The target was the Phage-Barnase-EndoU-ColicinE5/D-RelE like nuclease 4 domain-containing protein from Stomatobaculum.

Its sequence, possibly a single domain: MKISKKLATRVIVSCAKEYHNNLENRNLLIVFGSPSKPDFFETIFLPSNFLHLTGVGPVSDKIPSSNVFYQKAMNGILNSSDFTMAANGTTERKLSVLPWLTKVHFIAKMVGTYNPVQSMQYTEKLVGNTAGFLGFIFRNGFYIPNTALEEDIRNFSLYQPKKVLAIFRKPVDIGQYQELYYIAKGMDVNSIALPGNIKM

The starting minibinder: MSDELNDEQFAFLLNFIEDMMRIIREDPDDAFDPNDEAEIFELLLRLGRRVNMTPEQRAEFLAAIDRLVEAARRVRRRH

A model of the two together, with the target as the first chain:
């Protein structure tokens, strides 16, 4: 599929506004596996992470940093001349799934461990479904989103992905996870054995 | 599958189209050109494949895409 720079700009601006509203400067606690003995990991979504989800190449004279890219996009002043599209169609593939990824609860059905045989950008945790996923890498105490792909998570996972049970959300500056952002269909949140070191 | 989640996803798609119309309206000089119309349809149909739409929802979705394309045409013509 081809996406012109003008269309790409509008998608990016819309997604930046959604990223701002839903993800920017929040942690997500992603709970997965078995309710009686669940696994967990904590994420953080920073302003600087947004650029890497788009697959565009910023024009350095106009966009000196990933933060400047995000501020322009979120404020609706990003111009099609501010960036380049990837030559191999990567940008088109990312933009075709990015609107969904700004609402993580729409896609977060499974957690996988990245299979390095896939020879894509290195990542560690995958969160998604059969239609697309976010990849996360551990940095400075949290998993940050570092890639997005319109692919079946099962094809990129080392082992069979595990079911997401729940996702809790908080602002980064608050110590407690006060919001149940997602709960799997039929799951009783009270049946999930949360670790004592996670403030709720 | 959850009907409530599916309806939320459908509402999101319609809101995404509405956002794109607002962006076109706010920056008419960067409006879509004729070559973008096929790209708009292809992108939005691809996004919509992620939602199990009823026939009524699909008709509403296709009508929203048509409105977006017409909004882009109108801005370009009437500058």
């Amino acid at each position: 599929m081809k996406i012109s720079k003008k269309l790409a700009t509008r998608v990016i601006v819309s997604c930046a506004k959604e990223y701002h509203n839903n993800l920017e400067n929040r942690n997500l606690l992603i709970v997965f596996g078995s309710p009686s003995k669940p696994d967990f990991f904590e994420t953080i979504f920073l302003p600087s992470n947004f650029l890497h989800l788009t697959g565009v190449g910023p024009v350095s004279d106009k966009i000196p940093s990933s933060n400047v890219f995000y501020q322009k996009a979120m404020n609706g002043i990003l111009n099609s001349s501010d960036f380049t599209m990837a030559a191999n169609g990567t940008t088109e593939r990312k933009l075709s799934v990015l609107p969904w990824l700004t609402k993580v609860h729409f896609i977060a059905k499974m957690v996988g461990t990245y299979n390095p045989v896939q020879s894509m950008q290195y990542t560690e945790k995958l969160v998604g479904n059969t239609a697309g996923f976010l990849g996360f890498i551990f940095r400075n105490g949290f998993y940050i989103p570092n890639t997005a792909l319109e692919e079946d998570i099962r094809n990129f996972s080392l082992y069979q992905p595990k079911k997401v049970l729940a996702i809790f959300r908080k602002p980064v500056d608050i110590g407690q996870y006060q919001e149940l952002y997602y709960i799997a269909k039929g799951m009783d949140v009270n049946s999930i054995a949360l670790p004592g070191n996670i403030k709720m | 599958m959850s009907d409530e989640l599916n309806d939320e996803q459908f509402a999101f798609l319609l809101n995404f189209i509405e956002d794109m119309m607002r962006i076109i309206r706010e920056d008419p000089d960067d409006a879509f050109d004729p070559n973008d119309e096929a790209e708009i349809f292809e992108l939005l149909l691809r996004l919509g494949r992620r939602v199990n739409m009823t026939p009524e929802q699909r008709a509403e979705f296709l009508a929203a895409i048509d409105r977006l394309v017409e909004a882009a045409r109108r801005v370009r013509r009437r500058h």

Every structure and outcome here was a computer prediction, and none was measured in a lab.

The first variant put tyrosine in place of the binder's Ser2, methionine in place of Leu5, isoleucine in place of Phe12 and methionine in place of Glu26. Ser2 and Glu26 had no lasting contacts. Leu5 touched target Phe106, and Phe12 nestled among target Glu18, Pro99, Trp100, Lys103 and Phe106. Relative to the starting baseline, this variant probably bound far worse. It could not be placed reliably on the target. I suspected the lost aromatic ring, though that mutation was not isolated.

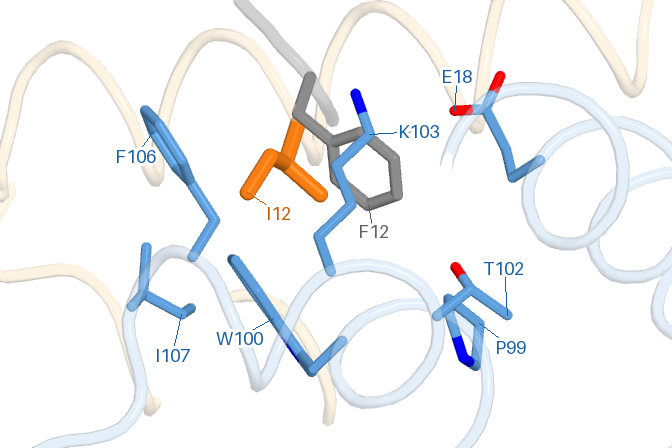
Isoleucine (orange) in place of Phe12 (gray), with target residues including Pro99, Trp100 and Phe106 in blue. Each close-up shows one of several predicted models, with close polar atoms joined by dashes; the text counts only contacts that most of the models share.

Next came asparagine in place of Asp27, a binder loop residue without a steady partner. On evaluation, this binder was predicted to bind more strongly, and it became the baseline. The Asn27 backbone hydrogen-bonded to target Arg10, while binder Asp30 gained a hydrogen bond to target Ser80 and binder Phe32 met target Lys6. Removing a charge from this acidic loop may have helped it settle.

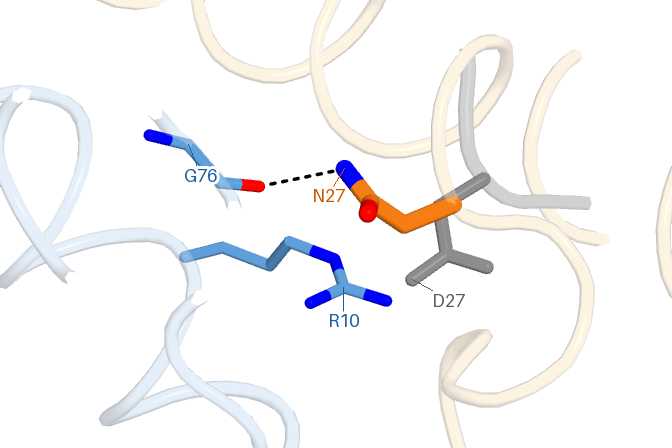
Asparagine in place of Asp27, with target Arg10 and Gly76.

Another variant had glutamine in place of binder Met1, glutamate in place of Gln9, aspartate in place of Leu13 and phenylalanine in place of Leu47. Met1 had no regular contact, but the others all met target Trp100, with Gln9 also touching target Phe106 and Leu47 target Pro99. With these mutations, the modelled binder appeared to hold much less tightly. No dependable pose emerged, perhaps because acids are costly to bury against an aromatic surface.

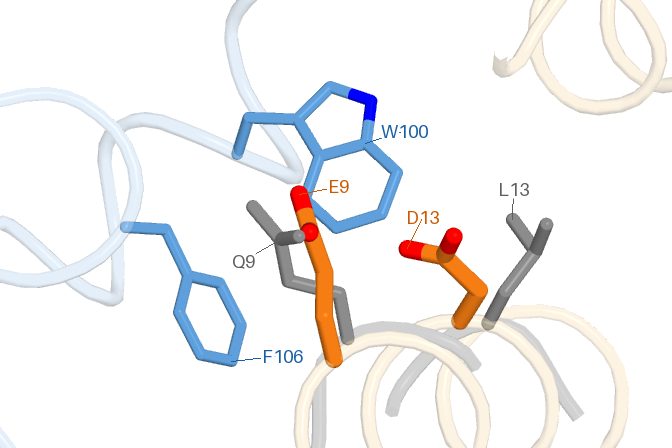
Glutamate in place of Gln9 and aspartate in place of Leu13, laid onto the earlier pose beside target Trp100 and Phe106.

Methionine was then tried in place of Glu39, in the binder's second helix. The glutamate lay along target Lys2, Ile3 and Ser4, hydrogen-bonding to the serine. Predicted binding held roughly steady, and the baseline stayed. Methionine kept the packing without the hydrogen bonds, so covering this stretch may have been enough. Elsewhere, binder Arg50 regained a salt bridge to target Glu150, and Asn27 lost its bond to target Arg10.

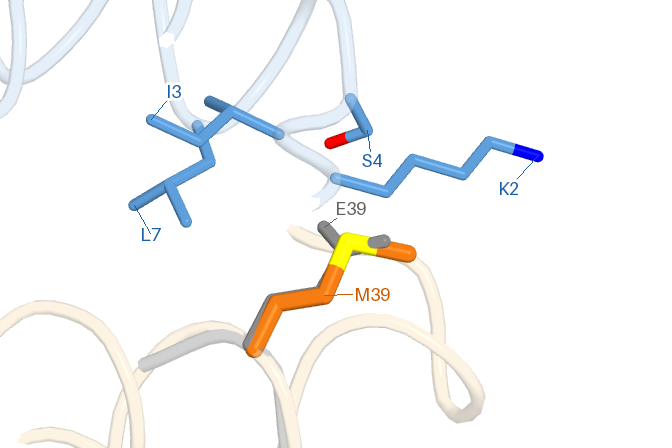
Methionine in place of Glu39, with target Lys2, Ile3 and Ser4.

Back in the binder's loop, asparagine went in place of Asp30, which formed a salt bridge with target Arg10 and hydrogen-bonded to both it and target Ser80. In the computational screen, this was predicted to weaken binding greatly. Asn30 only grazed the target, and binder Asn27 and Phe32 lost their holds on target Arg10 and Lys6, respectively. Since asparagine has nearly the shape of aspartate, the negative charge probably anchored the loop.

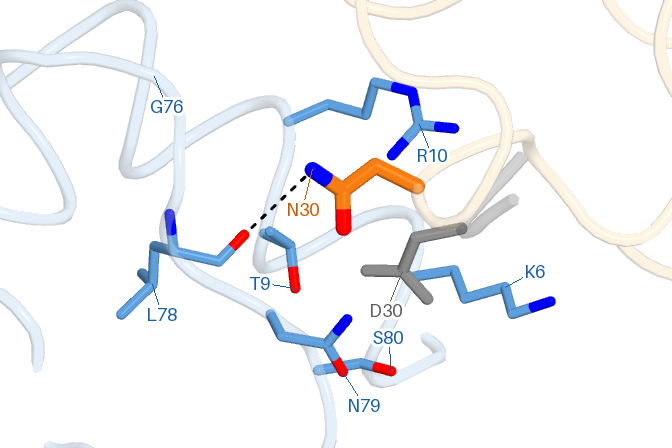
Asparagine in place of Asp30, with target Lys6, Arg10 and Ser80.

The next binder carried tyrosine in place of both Phe16 and Phe32, isoleucine in place of Glu42 and phenylalanine in place of Leu47. Phe16 touched target Val11, Ser14 and Pro99; Phe32, target Lys6, Leu7 and Arg10; Glu42, target Met1; and Leu47, target Pro99 and Trp100. This variant showed far poorer predicted binding. Its position was uncertain, so crowding by the larger side chains was only a guess.

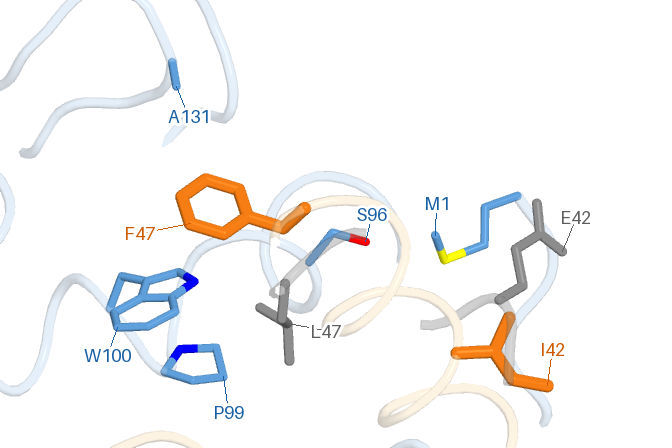
Phenylalanine in place of Leu47 and isoleucine in place of Glu42, laid onto the earlier pose beside target Met1, Pro99 and Trp100.

Then came asparagine in place of binder Asp19, tyrosine in place of Ile24, glutamate in place of Ala31 and methionine in place of Glu42. Asp19 hydrogen-bonded to target Ser14, Ile24 leaned on target Arg10, Ala31 brushed target Lys6 and Arg10, and Glu42 touched target Met1. Relative to the baseline, this variant was expected to bind far worse. The binder shifted, none of the new residues found a steady partner, and the loop lost backbone bonds to target Arg10. A bulky tyrosine may have pushed it aside.

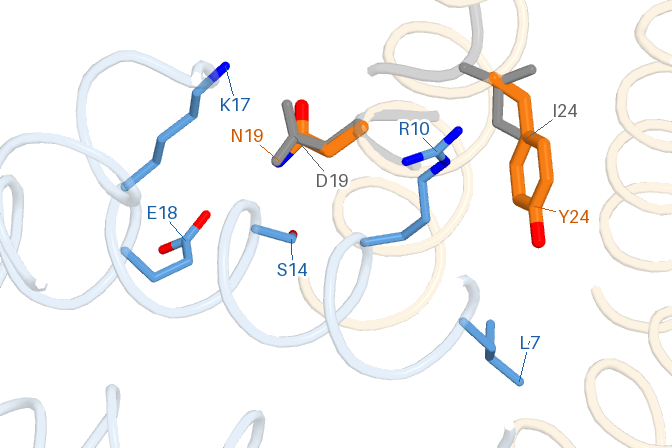
Asparagine in place of Asp19 and tyrosine in place of Ile24, with target Arg10, Ser14 and Glu18.

Isoleucine in place of binder Glu8 arrived with methionine in place of Leu47. Glu8 hydrogen-bonded to target His105 and touched target Phe106, while Leu47 rested on target Pro99, its backbone bonded to target Trp100. Once evaluated, this binder was predicted to bind much more weakly. The packing against Phe106 and Pro99 survived, but those hydrogen bonds vanished, as did the one from binder Asp30 to target Ser80. These losses apparently outweighed gains elsewhere, including a salt bridge from binder Asp36 to target Lys6.

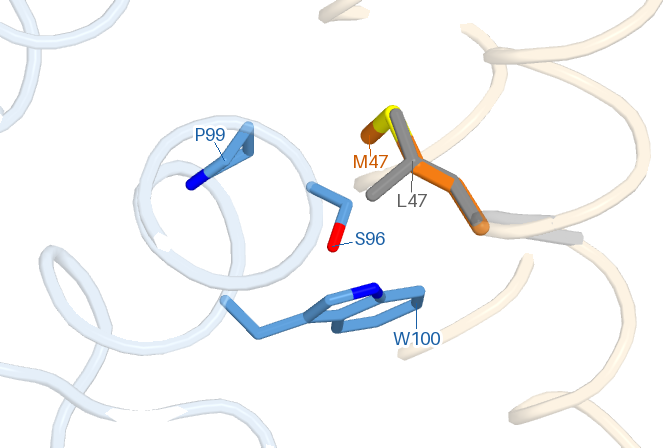
Methionine in place of Leu47, with target Ser96, Pro99 and Trp100.

A single mutation followed, aspartate in place of Leu43, which reached from the binder's second helix to target Met1, Leu7 and Ser96. With it, the modelled binder appeared to grip far less tightly. No trustworthy arrangement was found. Most likely, a short, charged side chain could neither fill this largely hydrophobic site nor tolerate burial there.

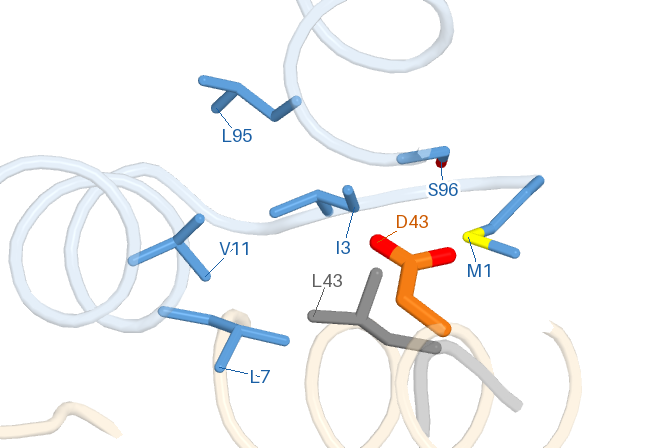
Aspartate in place of Leu43, laid onto the earlier pose beside target Met1, Leu7 and Ser96.

Tried next were aspartate in place of binder Leu5, tyrosine in place of Phe12, lysine in place of Arg46 and leucine in place of Arg50. Leu5 and Phe12 shared target Phe106, Arg46 touched target Met1 and paired with target Glu150, and Arg50 met target Trp100 and Ala131. Computed binding held about steady, so nothing was carried forward. Tyr12 kept the ring's packing and added hydrogen bonds to target Thr102 and the Pro99 backbone. Lys46 kept the salt bridge, but Asp5 lost contact, and Leu50 packed without arginine's hydrogen bond to Ala131. Gains and losses may have cancelled.

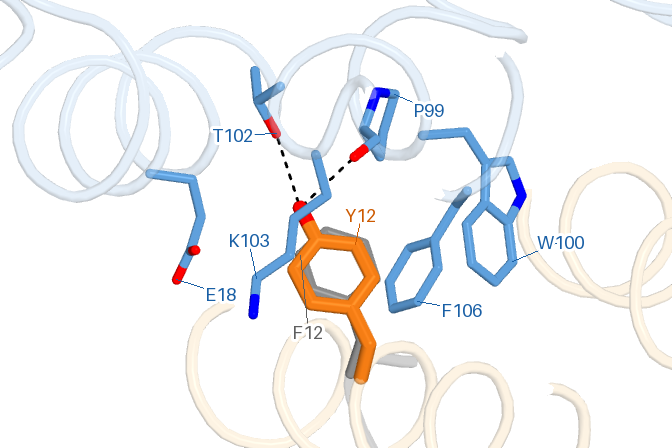
Tyrosine in place of Phe12, with target Pro99, Trp100, Thr102 and Phe106.

Another variant combined alanine in place of binder Glu8, valine in place of Ala31, and glutamate in place of both Asp36 and Leu47. Glu8 and Asp36 hydrogen-bonded to target His105 and Ser4, respectively, Ala31 skimmed target Lys6 and Arg10, and Leu47 covered target Pro99. The screen predicted sharply weaker binding. There was no reliable pose to read, but a charge against the nonpolar proline was a plausible cause.

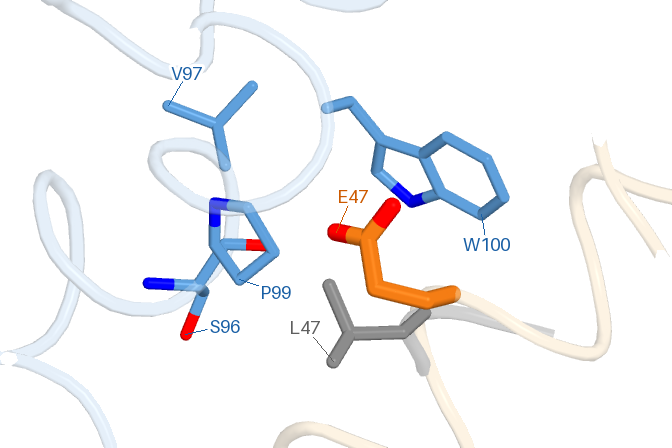
Glutamate in place of Leu47, laid onto the earlier pose beside target Pro99 and Trp100.

Tyrosine then went in place of both binder Met1, which had no stable contact, and Leu13, which lay against target Trp100. This variant showed much poorer computed binding. It found no convincing position, perhaps because a ring at position 13 fitted badly beside the tryptophan, although the mutations were never separated.

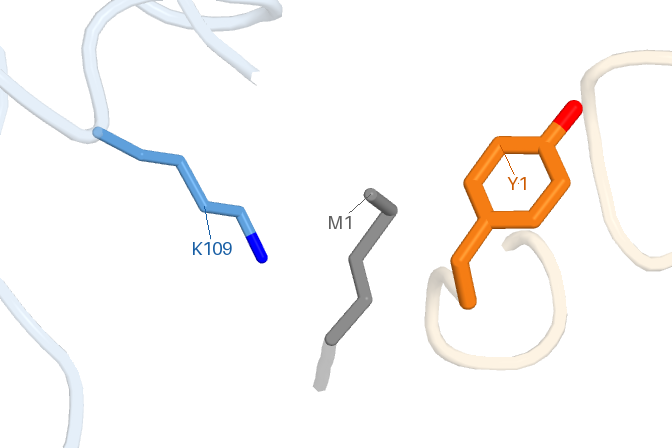
Tyrosine in place of binder Met1, laid onto the earlier pose beside target Lys109.

Next were glycine in place of binder Asp19, lysine in place of Asp30, asparagine in place of Asp36 and methionine in place of Arg50. In that order, the old residues hydrogen-bonded to target Ser14, Ser80, Ser4 and Ala131, and Asp30 also paired with target Arg10. Relative to the baseline, predicted binding was far worse. The pose was unresolved. Lysine could have repelled Arg10, and glycine could have loosened the binder's first helix.

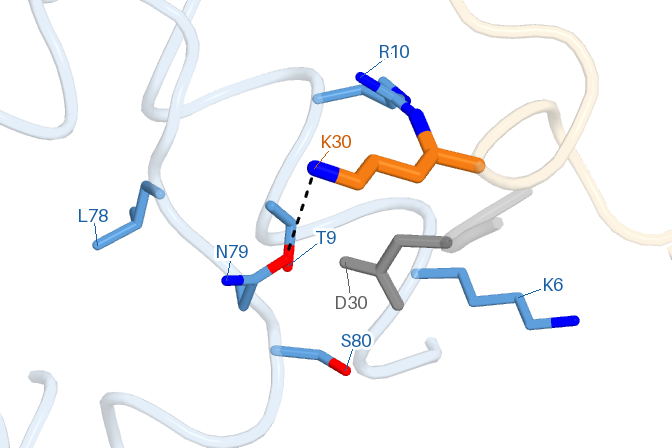
Lysine in place of Asp30, with target Lys6, Arg10 and Ser80.

Phenylalanine in place of binder Asp30, the partner of target Arg10 and Ser80, came with aspartate in place of Glu42, the neighbour of target Met1. On evaluation, this binder was expected to bind far more weakly than the baseline. Phe30 rested on Arg10 without the old polar bonds, and the shorter Asp42 scarcely reached Met1. As with asparagine at position 30, the missing charge seemed the likeliest explanation.

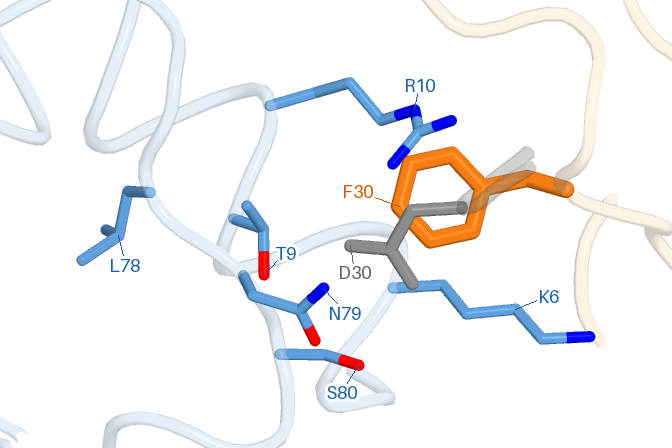
Phenylalanine in place of Asp30, with target Lys6, Arg10 and Ser80.

The binder's second helix then received glutamine in place of Glu39 and histidine in place of Arg46. Glu39 ran along target Lys2, Ile3 and Ser4, while Arg46 touched target Met1 and formed a salt bridge with target Glu150. With this pair, the modelled binder appeared to bind more tightly, and both joined Asn27 in the baseline. Gln39 kept the hydrogen bonds to Ser4. His46 stayed against Met1, hydrogen-bonded to Glu150 and also reached target Ser96. Adding that packing while keeping polar partners may have helped, though neither mutation was tested alone.

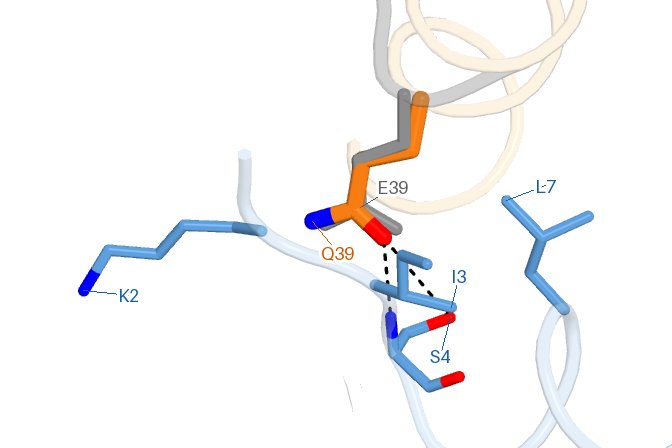
Glutamine in place of Glu39, with target Lys2, Ile3 and Ser4.

On that binder, methionine was tried in place of Gln9, valine in place of Ile24, leucine in place of Phe32 and lysine in place of Arg50. Gln9 touched target Trp100 and Phe106; Ile24, target Arg10; and Phe32, target Lys6, Leu7 and Arg10. Arg50 engaged target Trp100, Ala131 and Glu150. Predicted binding rose, and all four mutations were kept. Met9 lay on the same rings, Val24 hardly reached Arg10, and Leu32 gave up Leu7, which binder Ile40 now touched. Lys50 kept Trp100 and the Glu150 salt bridge but lost Ala131. Methionine may have suited the aromatic surface better, but the contacts did not clearly explain the gain.

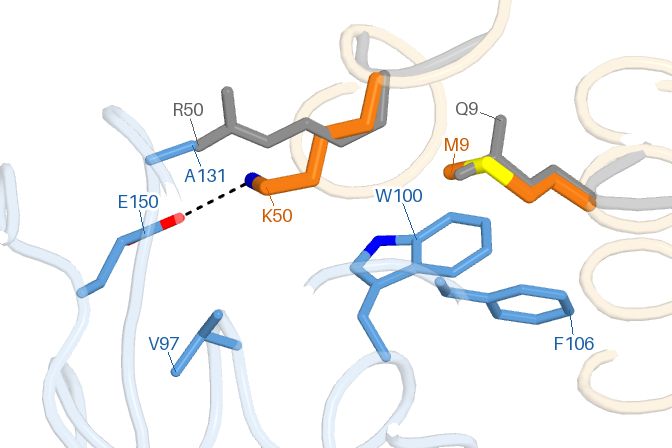
Lysine in place of Arg50 and methionine in place of Gln9, with target Trp100, Phe106 and Glu150.

That was the best design overall, with a confidently modelled interface and far better predicted binding than the start: MSDELNDEMFAFLLNFIEDMMRIVRENPDDALDPNDEAQIFELLLHLGRKVNMTPEQRAEFLAAIDRLVEAARRVRRRH

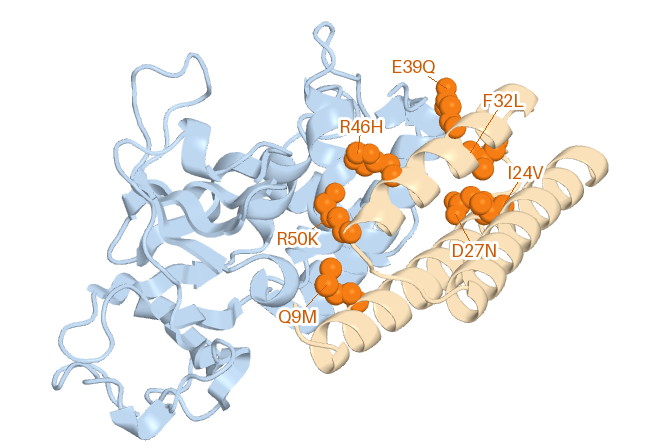
The final complex, with the target pale blue, the binder pale orange and side chains that differ from the start as orange spheres.

So what did this target want? Around its Pro99, Trp100 and Phe106, the predictions favored a nonpolar binder face: an aromatic ring at 12, leucines at 13 and 47, and methionine at 9 in the best combination. They also favored leucine at 43 against target Met1 and Leu7. In the binder's loop, they favored neutral asparagine at 27 and charged aspartate at 30, facing target Arg10 and Ser80. Along the second helix, they favored glutamine at 39 together with histidine at 46, hydrogen-bonding to target Ser4 and Glu150, while position 50 accepted several side chains.

The clearest things to avoid were removing the charge at binder position 30 and introducing an acid at 43. Acids or bulky rings at 13 and 47, and losing the ring at 12, were also disfavored in the predictions, though those were only ever seen alongside other mutations.